The target is the plasmid stabilization system protein ParE from Mucilaginibacter. Its site combines helices with an N-terminal strand and loop, presenting hydrophobic side chains among charged ones. The binder is a nanobody.

Target sequence: MIYEVIFRLKAEKDLEDIQDYYNKTLPILTDKFFLEFFGTMKFVEREPQLFQIRYQSIRIAPLYQFPYGIHYKEAKNKIIVYRVLHTKRYFK

Starting nanobody sequence: QVQLVESGGGLVQPGGRLRLSCAASGFTSSIREVQWYRQSPGTERELVAAILWSGSSTDYGDSVKGRFTISRDNAKTTVYLEMNSLKPEDTATYYCSAWVRVKRYWGRGTQVTVSS

Predicted structure:
């Protein structure tokens, strides 16, 4: 089924920062980013174990057109998104 | 808060057409994407169509591509699903869903029945 998804405050802030960055650079990229972001979230919310655990209990669902990954954990019937980080920041 | 209310479902013959509406109310300025999902008894909910709130991009499930069109009314916070060439396999409860910032909202659904 479809899992309930909860974003931590840091993940929400990550998305706001990404939106601001692309809006200043080239606004069409913001739309393309969120298109891929929500497309990836559709896999995460239906099959949370599809993506590999990368550290501790955190899985990373990568975006392919944008250098970002969705850092999340499955907890019972919920998915908790901790961060949405640039690939160079995964371990920071 | 956002509320999503679907309408426009009903009984239709194969080959027919229907137009579903999803009216969004509340803090709609924070909507990022709206989707249509469907579910028939004994199956999992499946994506039918999605539209970015800007209107700049759409996506469709393989089984409806070319027959269904998702669109948005710029003057109102309503998203439509135009369904053409309906088949018995399209019989399902159709749900509107929206991402509002980082929170997901669901409507209660509207029934579409395509009788053979």
């Amino acid at each position: 089924m479809i899992y309930e998804v909860i974003f931590r405050l840091k993940a929400e802030k990550d998305l706001e920062d990404i939106q601001d960055y692309y809006n200043k650079t080239l606004p069409i990229l913001t739309d393309k980013f969120f298109l891929e972001f929500f497309g990836t979230m559709k896999f995460v919310e239906r099959e949370p174990q599809l993506f590999q655990i990368r550290y501790q209990s955190i899985r990373i669902a990568p975006l392919y057109q944008f250098p970002y990954g969705i850092h999340y954990k499955e907890a019972k019937n919920k998915i908790i998104v901790y961060r949405v980080l640039h690939t160079k920041r995964y371990f920071k | 808060q956002v509320q999503l209310v679907e309408s426009g479902g009903g009984l239709v013959q194969p080959g027919g057409r229907l137009r579903l509406s999803c009216a969004a109310s509340g803090f709609t300025s924070s909507i990022r994407e709206v989707q249509w999902y469907r579910q028939s008894p004994g199956t999992e909910r499946e994506l039918v169509a999605a539209i970015l709130w800007s209107g700049s991009s759409t996506d469709y499930g393989d089984s409806v591509k070319g027959r269904f069109t998702i669109s948005r009314d710029n003057a109102k916070t309503t998203v439509y699903l135009e369904m053409n060439s309906l088949k018995p396999e399209d019989t399902a409860t159709y749900y509107c869903s929206a991402w509002v910032r980082v929170k997901r909202y669901w409507g209660r659904g509207t029934q579409v029945t395509v009788s053979s």

Residues are numbered sequentially along each chain, without an antibody numbering scheme. All structures and effects on binding are computed by a model rather than measured.

In the starting design, CDR1 meets the target's Phe34, Phe38 and Lys42, and CDR2 sits at its Asp31 and Leu35. CDR3 covers target Val5, Phe7 and Phe38 and pairs with nearby glutamates, while several framework residues gather around target Ile2. Each candidate is made from, and compared with, the reference: the best design so far, initially the starting one.

With L52R/S54N in CDR2, predicted affinity falls sharply. In the reference, Leu52 rests against target Asp31 and Leu35, and Ser54 hydrogen-bonds to that aspartate. The candidate cannot be placed reliably on the target, so its contacts are unknown, and neither change can be blamed alone.

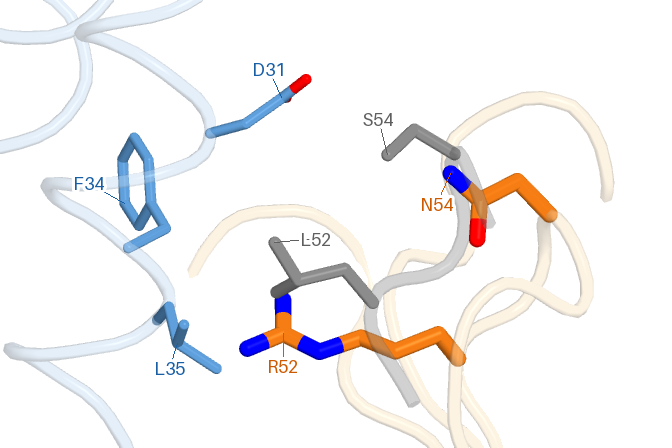
L52R/S54N near target Asp31, Phe34 and Leu35, with old side chains in gray, new ones in orange and target residues in blue. Each close-up shows one of several predicted models, with close polar atoms joined by dashes; the text counts only contacts that most of the models share.

R101G/V102T in CDR3 leaves computed binding about level. Glycine gives up the salt bridge from Arg101 to target Glu16. Threonine, similar in shape to valine, keeps the contacts with target Phe7 and Glu12 and adds a hydrogen bond to the latter. The loss and gain may offset each other, and neither change is kept.

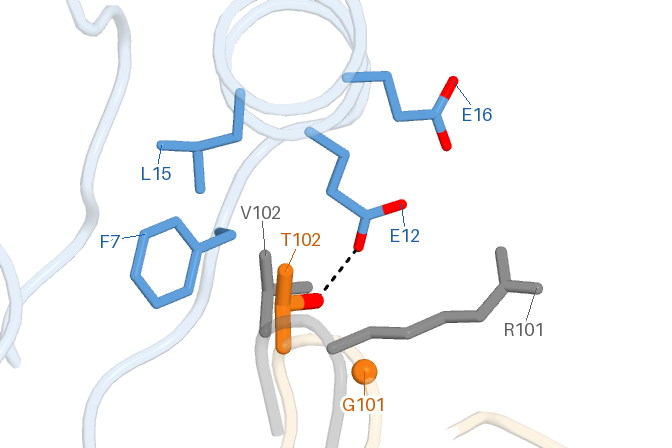
R101G/V102T beside target Phe7, Glu12, Leu15 and Glu16.

R32W in CDR1 is predicted to strengthen binding. Arginine lies against target Phe34 and Phe38; tryptophan keeps both contacts and also reaches target Leu15. The binder's Arg101 additionally settles against target Glu16. A broad aromatic ring probably suits this hydrophobic patch better than a charged side chain does. This candidate becomes the reference.

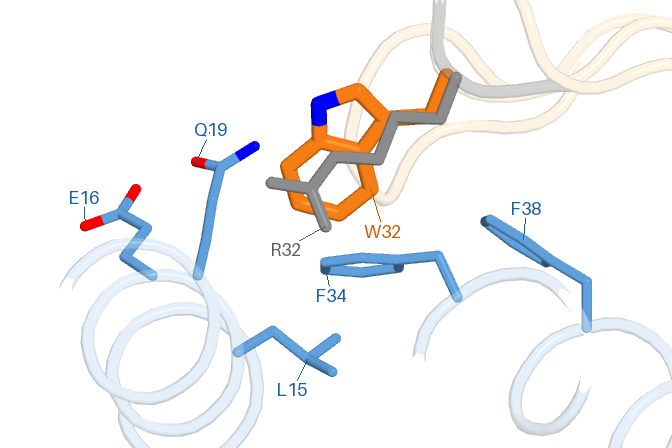
R32W among target Leu15, Glu16, Gln19, Phe34 and Phe38.

Computed binding goes down steeply with W99V in CDR3. Trp99 spans target Val5, Phe7 and Phe38, linking the strand to a helix, whereas the valine candidate has no dependable modelled arrangement. Valine is hydrophobic too, but is probably too small to cover that surface.

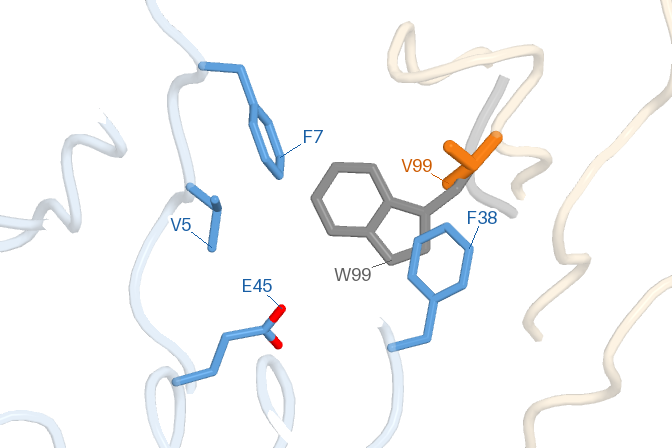
W99V with target Val5, Phe7, Phe38 and Glu45.

For S54Q in CDR2, predicted affinity is essentially unchanged. Serine's hydrogen bond to target Asp31 is lost, and glutamine only grazes that residue. The binder's Ser57 gains a hydrogen bond to the same aspartate, which may compensate. The reference keeps Ser54.

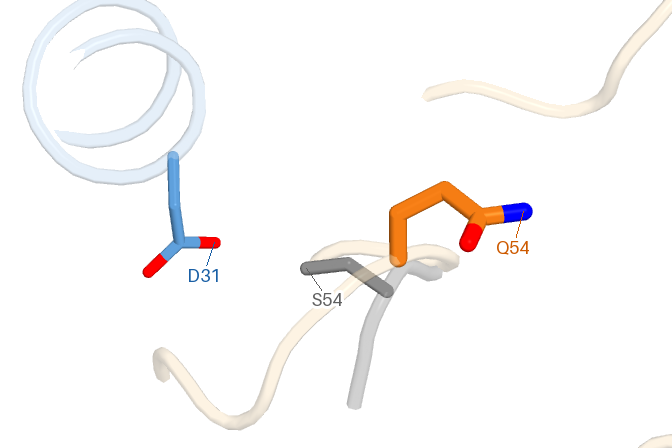
S54Q next to target Asp31.

Predicted affinity rises with E33Y/L47Q, which changes CDR1 and the framework together. Tyr33 preserves glutamate's contact with target Phe38 but loses its salt bridge to target Lys42. Gln47 lies against that lysine, as leucine does. An aromatic ring may suit the phenylalanine, and a polar amide the lysine's surroundings, though this candidate cannot separate the two effects. Both changes join R32W in the reference.

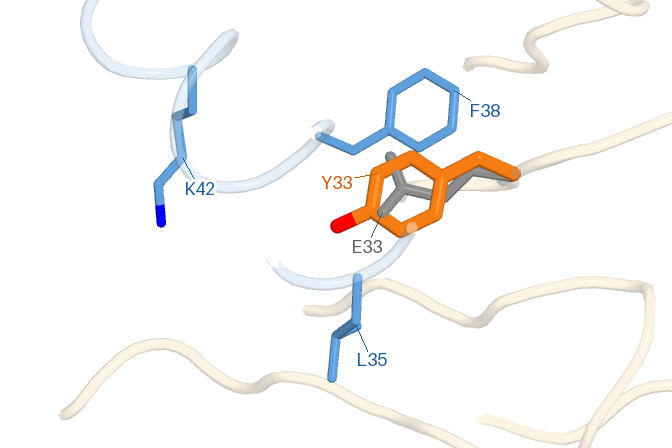
The E33Y change with target Leu35, Phe38 and Lys42.

G55I in CDR2 makes no appreciable difference to computed binding. Isoleucine sits against target Asp31, which glycine hardly reaches. Added hydrocarbon contact with a charged residue apparently offers little, and Gly55 stays.

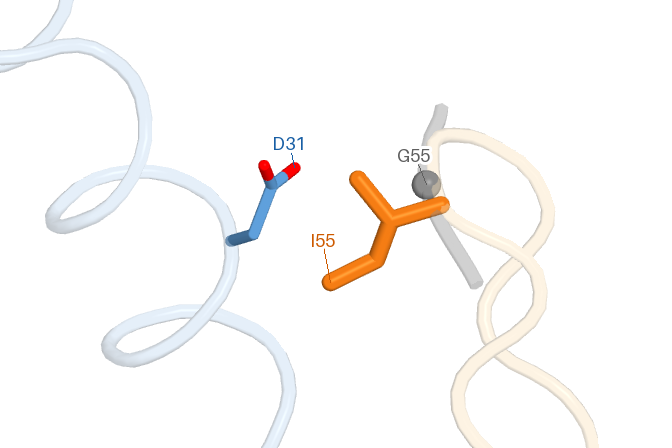
G55I beside target Asp31.

Q47L/R101G, in the framework and CDR3, is predicted to weaken binding greatly. Leu47 only skims target Lys42, where glutamine makes close contact. Gly101 has no lasting partner, whereas Arg101 in this reference forms salt bridges with both target Glu12 and Glu16. The binder's Arg45 also loses contact with target Ile2. Removing the charge pairs plausibly contributes; the earlier, neutral R101G candidate has only the Glu16 bridge to lose and a threonine that may compensate.

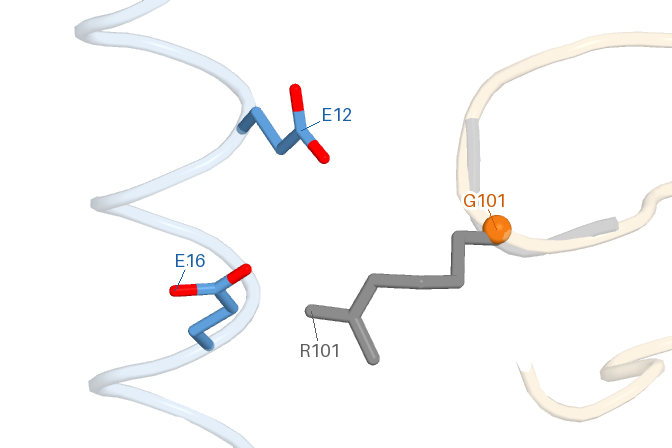
The R101G change opposite target Glu12 and Glu16.

With Q47L alone, predicted affinity decreases. Close contact with target Lys42 again becomes marginal, supporting a contribution from Gln47 when Tyr33 is present. The loss is smaller than with Q47L/R101G, which suggests that Arg101 also matters in this background. The reference retains both residues.

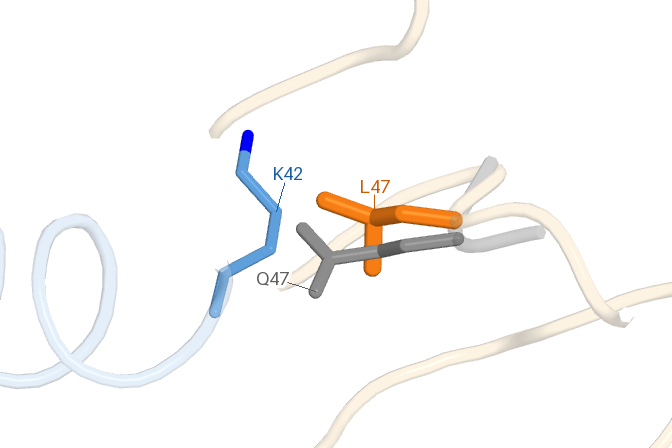
Q47L alongside target Lys42.

R104N in CDR3 is predicted to impair binding severely. Arg104 forms a salt bridge with target Glu45, while asparagine makes no consistent contact with the target. The shorter, neutral side chain presumably lacks both the reach and the charge for this pairing.

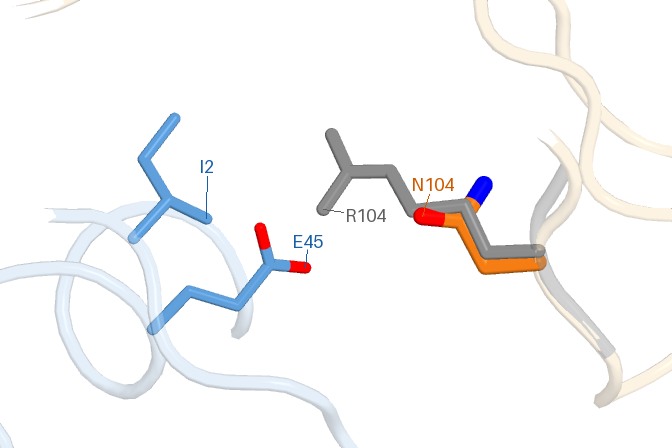
R104N near target Ile2 and Glu45.

On introducing G55P in CDR2, computed binding goes down. Proline presses against target Asp31 where glycine only brushes it, and the binder's Leu52 gains contact with target Phe38. However, binder Ser54 loses its hydrogen bond to the aspartate. Since isoleucine is tolerated at position 55, proline's backbone constraint is a likelier cause than bulk.

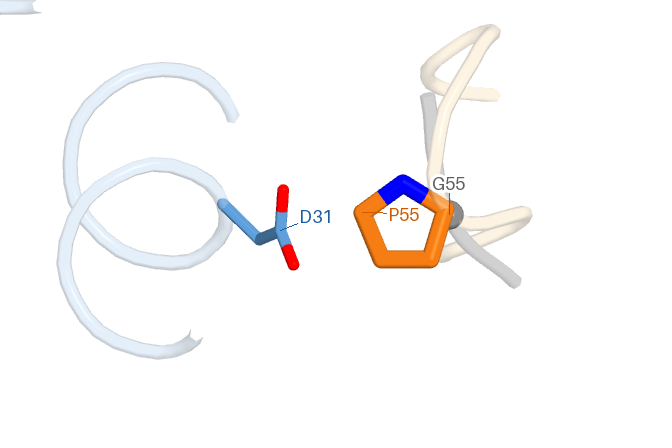
G55P next to target Asp31.

V102I in CDR3 makes predicted affinity fall substantially. Isoleucine touches target Phe7 and Glu12 just as valine does, so its own contacts do not explain the result. Elsewhere, the binder's Trp32 loses contact with target Leu15, hinting that the extra methyl group disturbs neighboring packing.

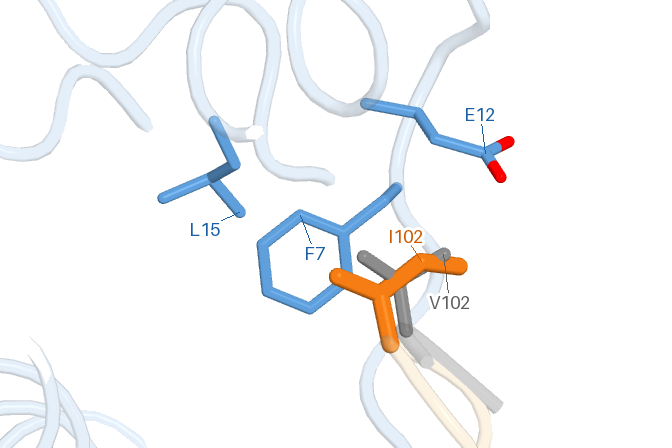
V102I with target Phe7, Glu12 and Leu15.

For L52F in CDR2, predicted affinity decreases sharply. Leu52 in the current reference contacts target Asp31, Phe34 and Leu35, and phenylalanine loses the Leu35 contact. Its larger, rigid ring may fit poorly against this helix despite the hydrophobic neighbors.

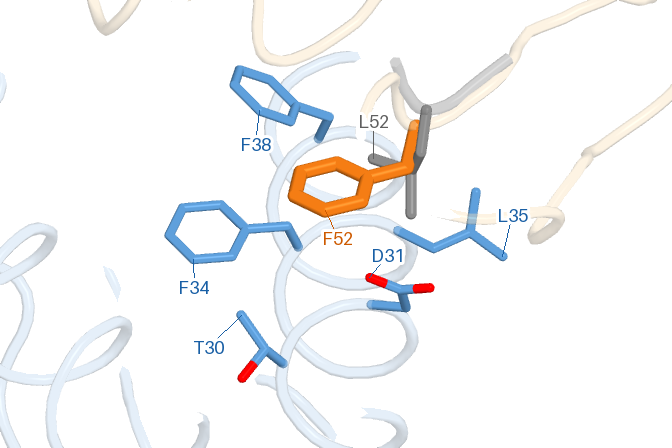
L52F among target Thr30, Asp31, Phe34, Leu35 and Phe38.

L52T, at the same position, is predicted to improve binding. Threonine gives up leucine's contact with target Phe34 but stays against Asp31 and Leu35, adding a hydrogen bond to the aspartate. That aspartate also gains hydrogen bonds with the binder's Ser56 and, through backbone, Ser57, while binder Tyr33 now reaches target Leu35. A small polar residue seems to let the loop settle around the carboxylate. The change is carried into the reference.

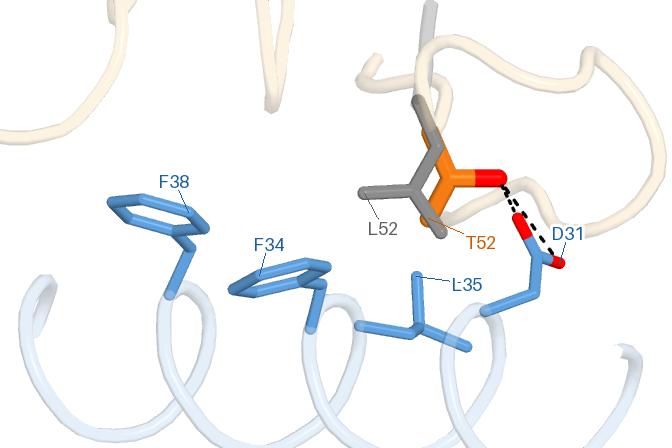
L52T with target Asp31, Phe34, Leu35 and Phe38.

With W99Y in CDR3, computed binding goes down by a wide margin. Tyrosine keeps tryptophan's contact with target Phe38 but loses Val5 and Phe7 on the strand, and binder Arg45 no longer rests on target Ile2. Together with W99V, this suggests that the position needs the full span of the indole ring.

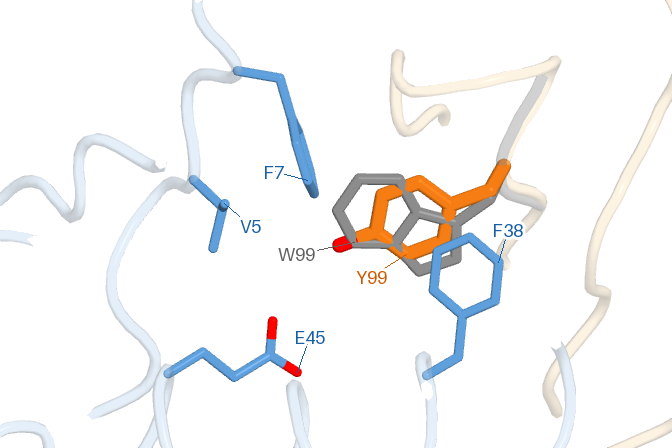
W99Y beside target Val5, Phe7, Phe38 and Glu45.

T52S in CDR2 is predicted to weaken binding. Serine keeps threonine's hydrogen bond to target Asp31 and adds one to its backbone, but no longer touches target Leu35. Threonine's methyl group appears to supply packing that the extra hydrogen bond cannot replace.

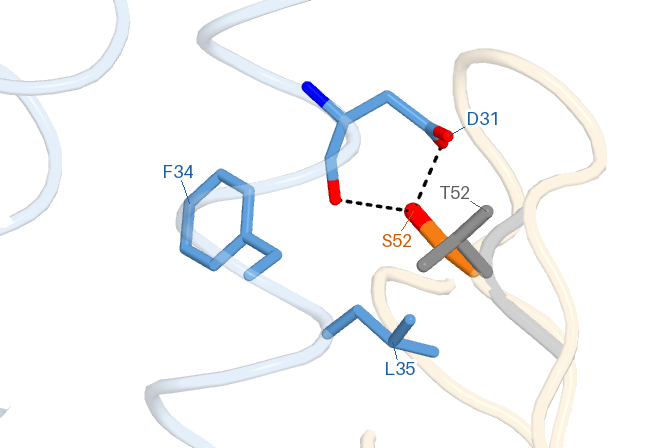
T52S near target Asp31, Phe34 and Leu35.

Predicted affinity falls steeply for T52L/V102P, in CDR2 and CDR3. Leucine regains target Phe34 but loses threonine's hydrogen bond to Asp31, while proline keeps valine's contact with target Glu12 and loses Phe7. Also gone are the contacts of binder Tyr33 with target Leu35 and binder Arg45 with target Ile2, plus the backbone hydrogen bond between binder Ser57 and target Asp31. Undoing L52T probably accounts for some of the loss; proline's share is not isolated.

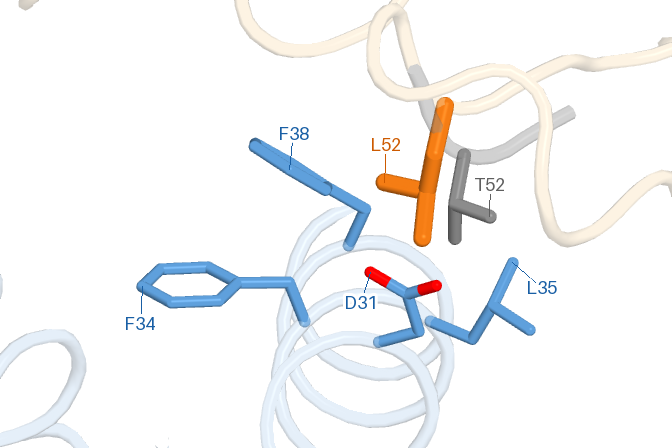
The T52L change with target Asp31, Phe34, Leu35 and Phe38.

The best design overall carries R32W/E33Y/L47Q/L52T. Its predicted affinity is far higher than that of the starting nanobody, and its interface is modelled with confidence.

Final nanobody sequence: QVQLVESGGGLVQPGGRLRLSCAASGFTSSIWYVQWYRQSPGTEREQVAAITWSGSSTDYGDSVKGRFTISRDNAKTTVYLEMNSLKPEDTATYYCSAWVRVKRYWGRGTQVTVSS

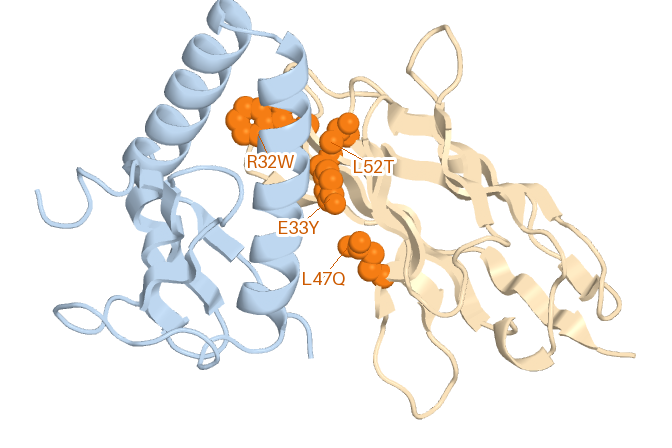
The whole final complex, with the target in pale blue, the binder in pale orange and side chains that differ from the start as orange spheres.

The predictions favor a binder with large aromatic residues over ParE's hydrophobic center: Trp99 across target Val5, Phe7 and Phe38, and Trp32 against target Leu15, Gln19, Phe34 and Phe38. Binder Tyr33 adjoins target Leu35 and Phe38, though its separate benefit is untested. At position 52 they favor threonine, which both hydrogen-bonds to target Asp31 and touches Leu35, supported by the binder's serines at 54, 56 and 57.

Around this center, the favored binder residues are polar or positive: Gln47 beside target Lys42, Arg104 paired with target Glu45 and, less certainly, Arg101 with target Glu12 and Glu16. The predictions argue against shrinking the binder's Trp99, removing the charge at 104, putting proline at 55, enlarging Val102 to isoleucine, or using bulky residues or serine at 52. An added contact alone is a poor guide to predicted affinity, because it can come at the expense of existing ones.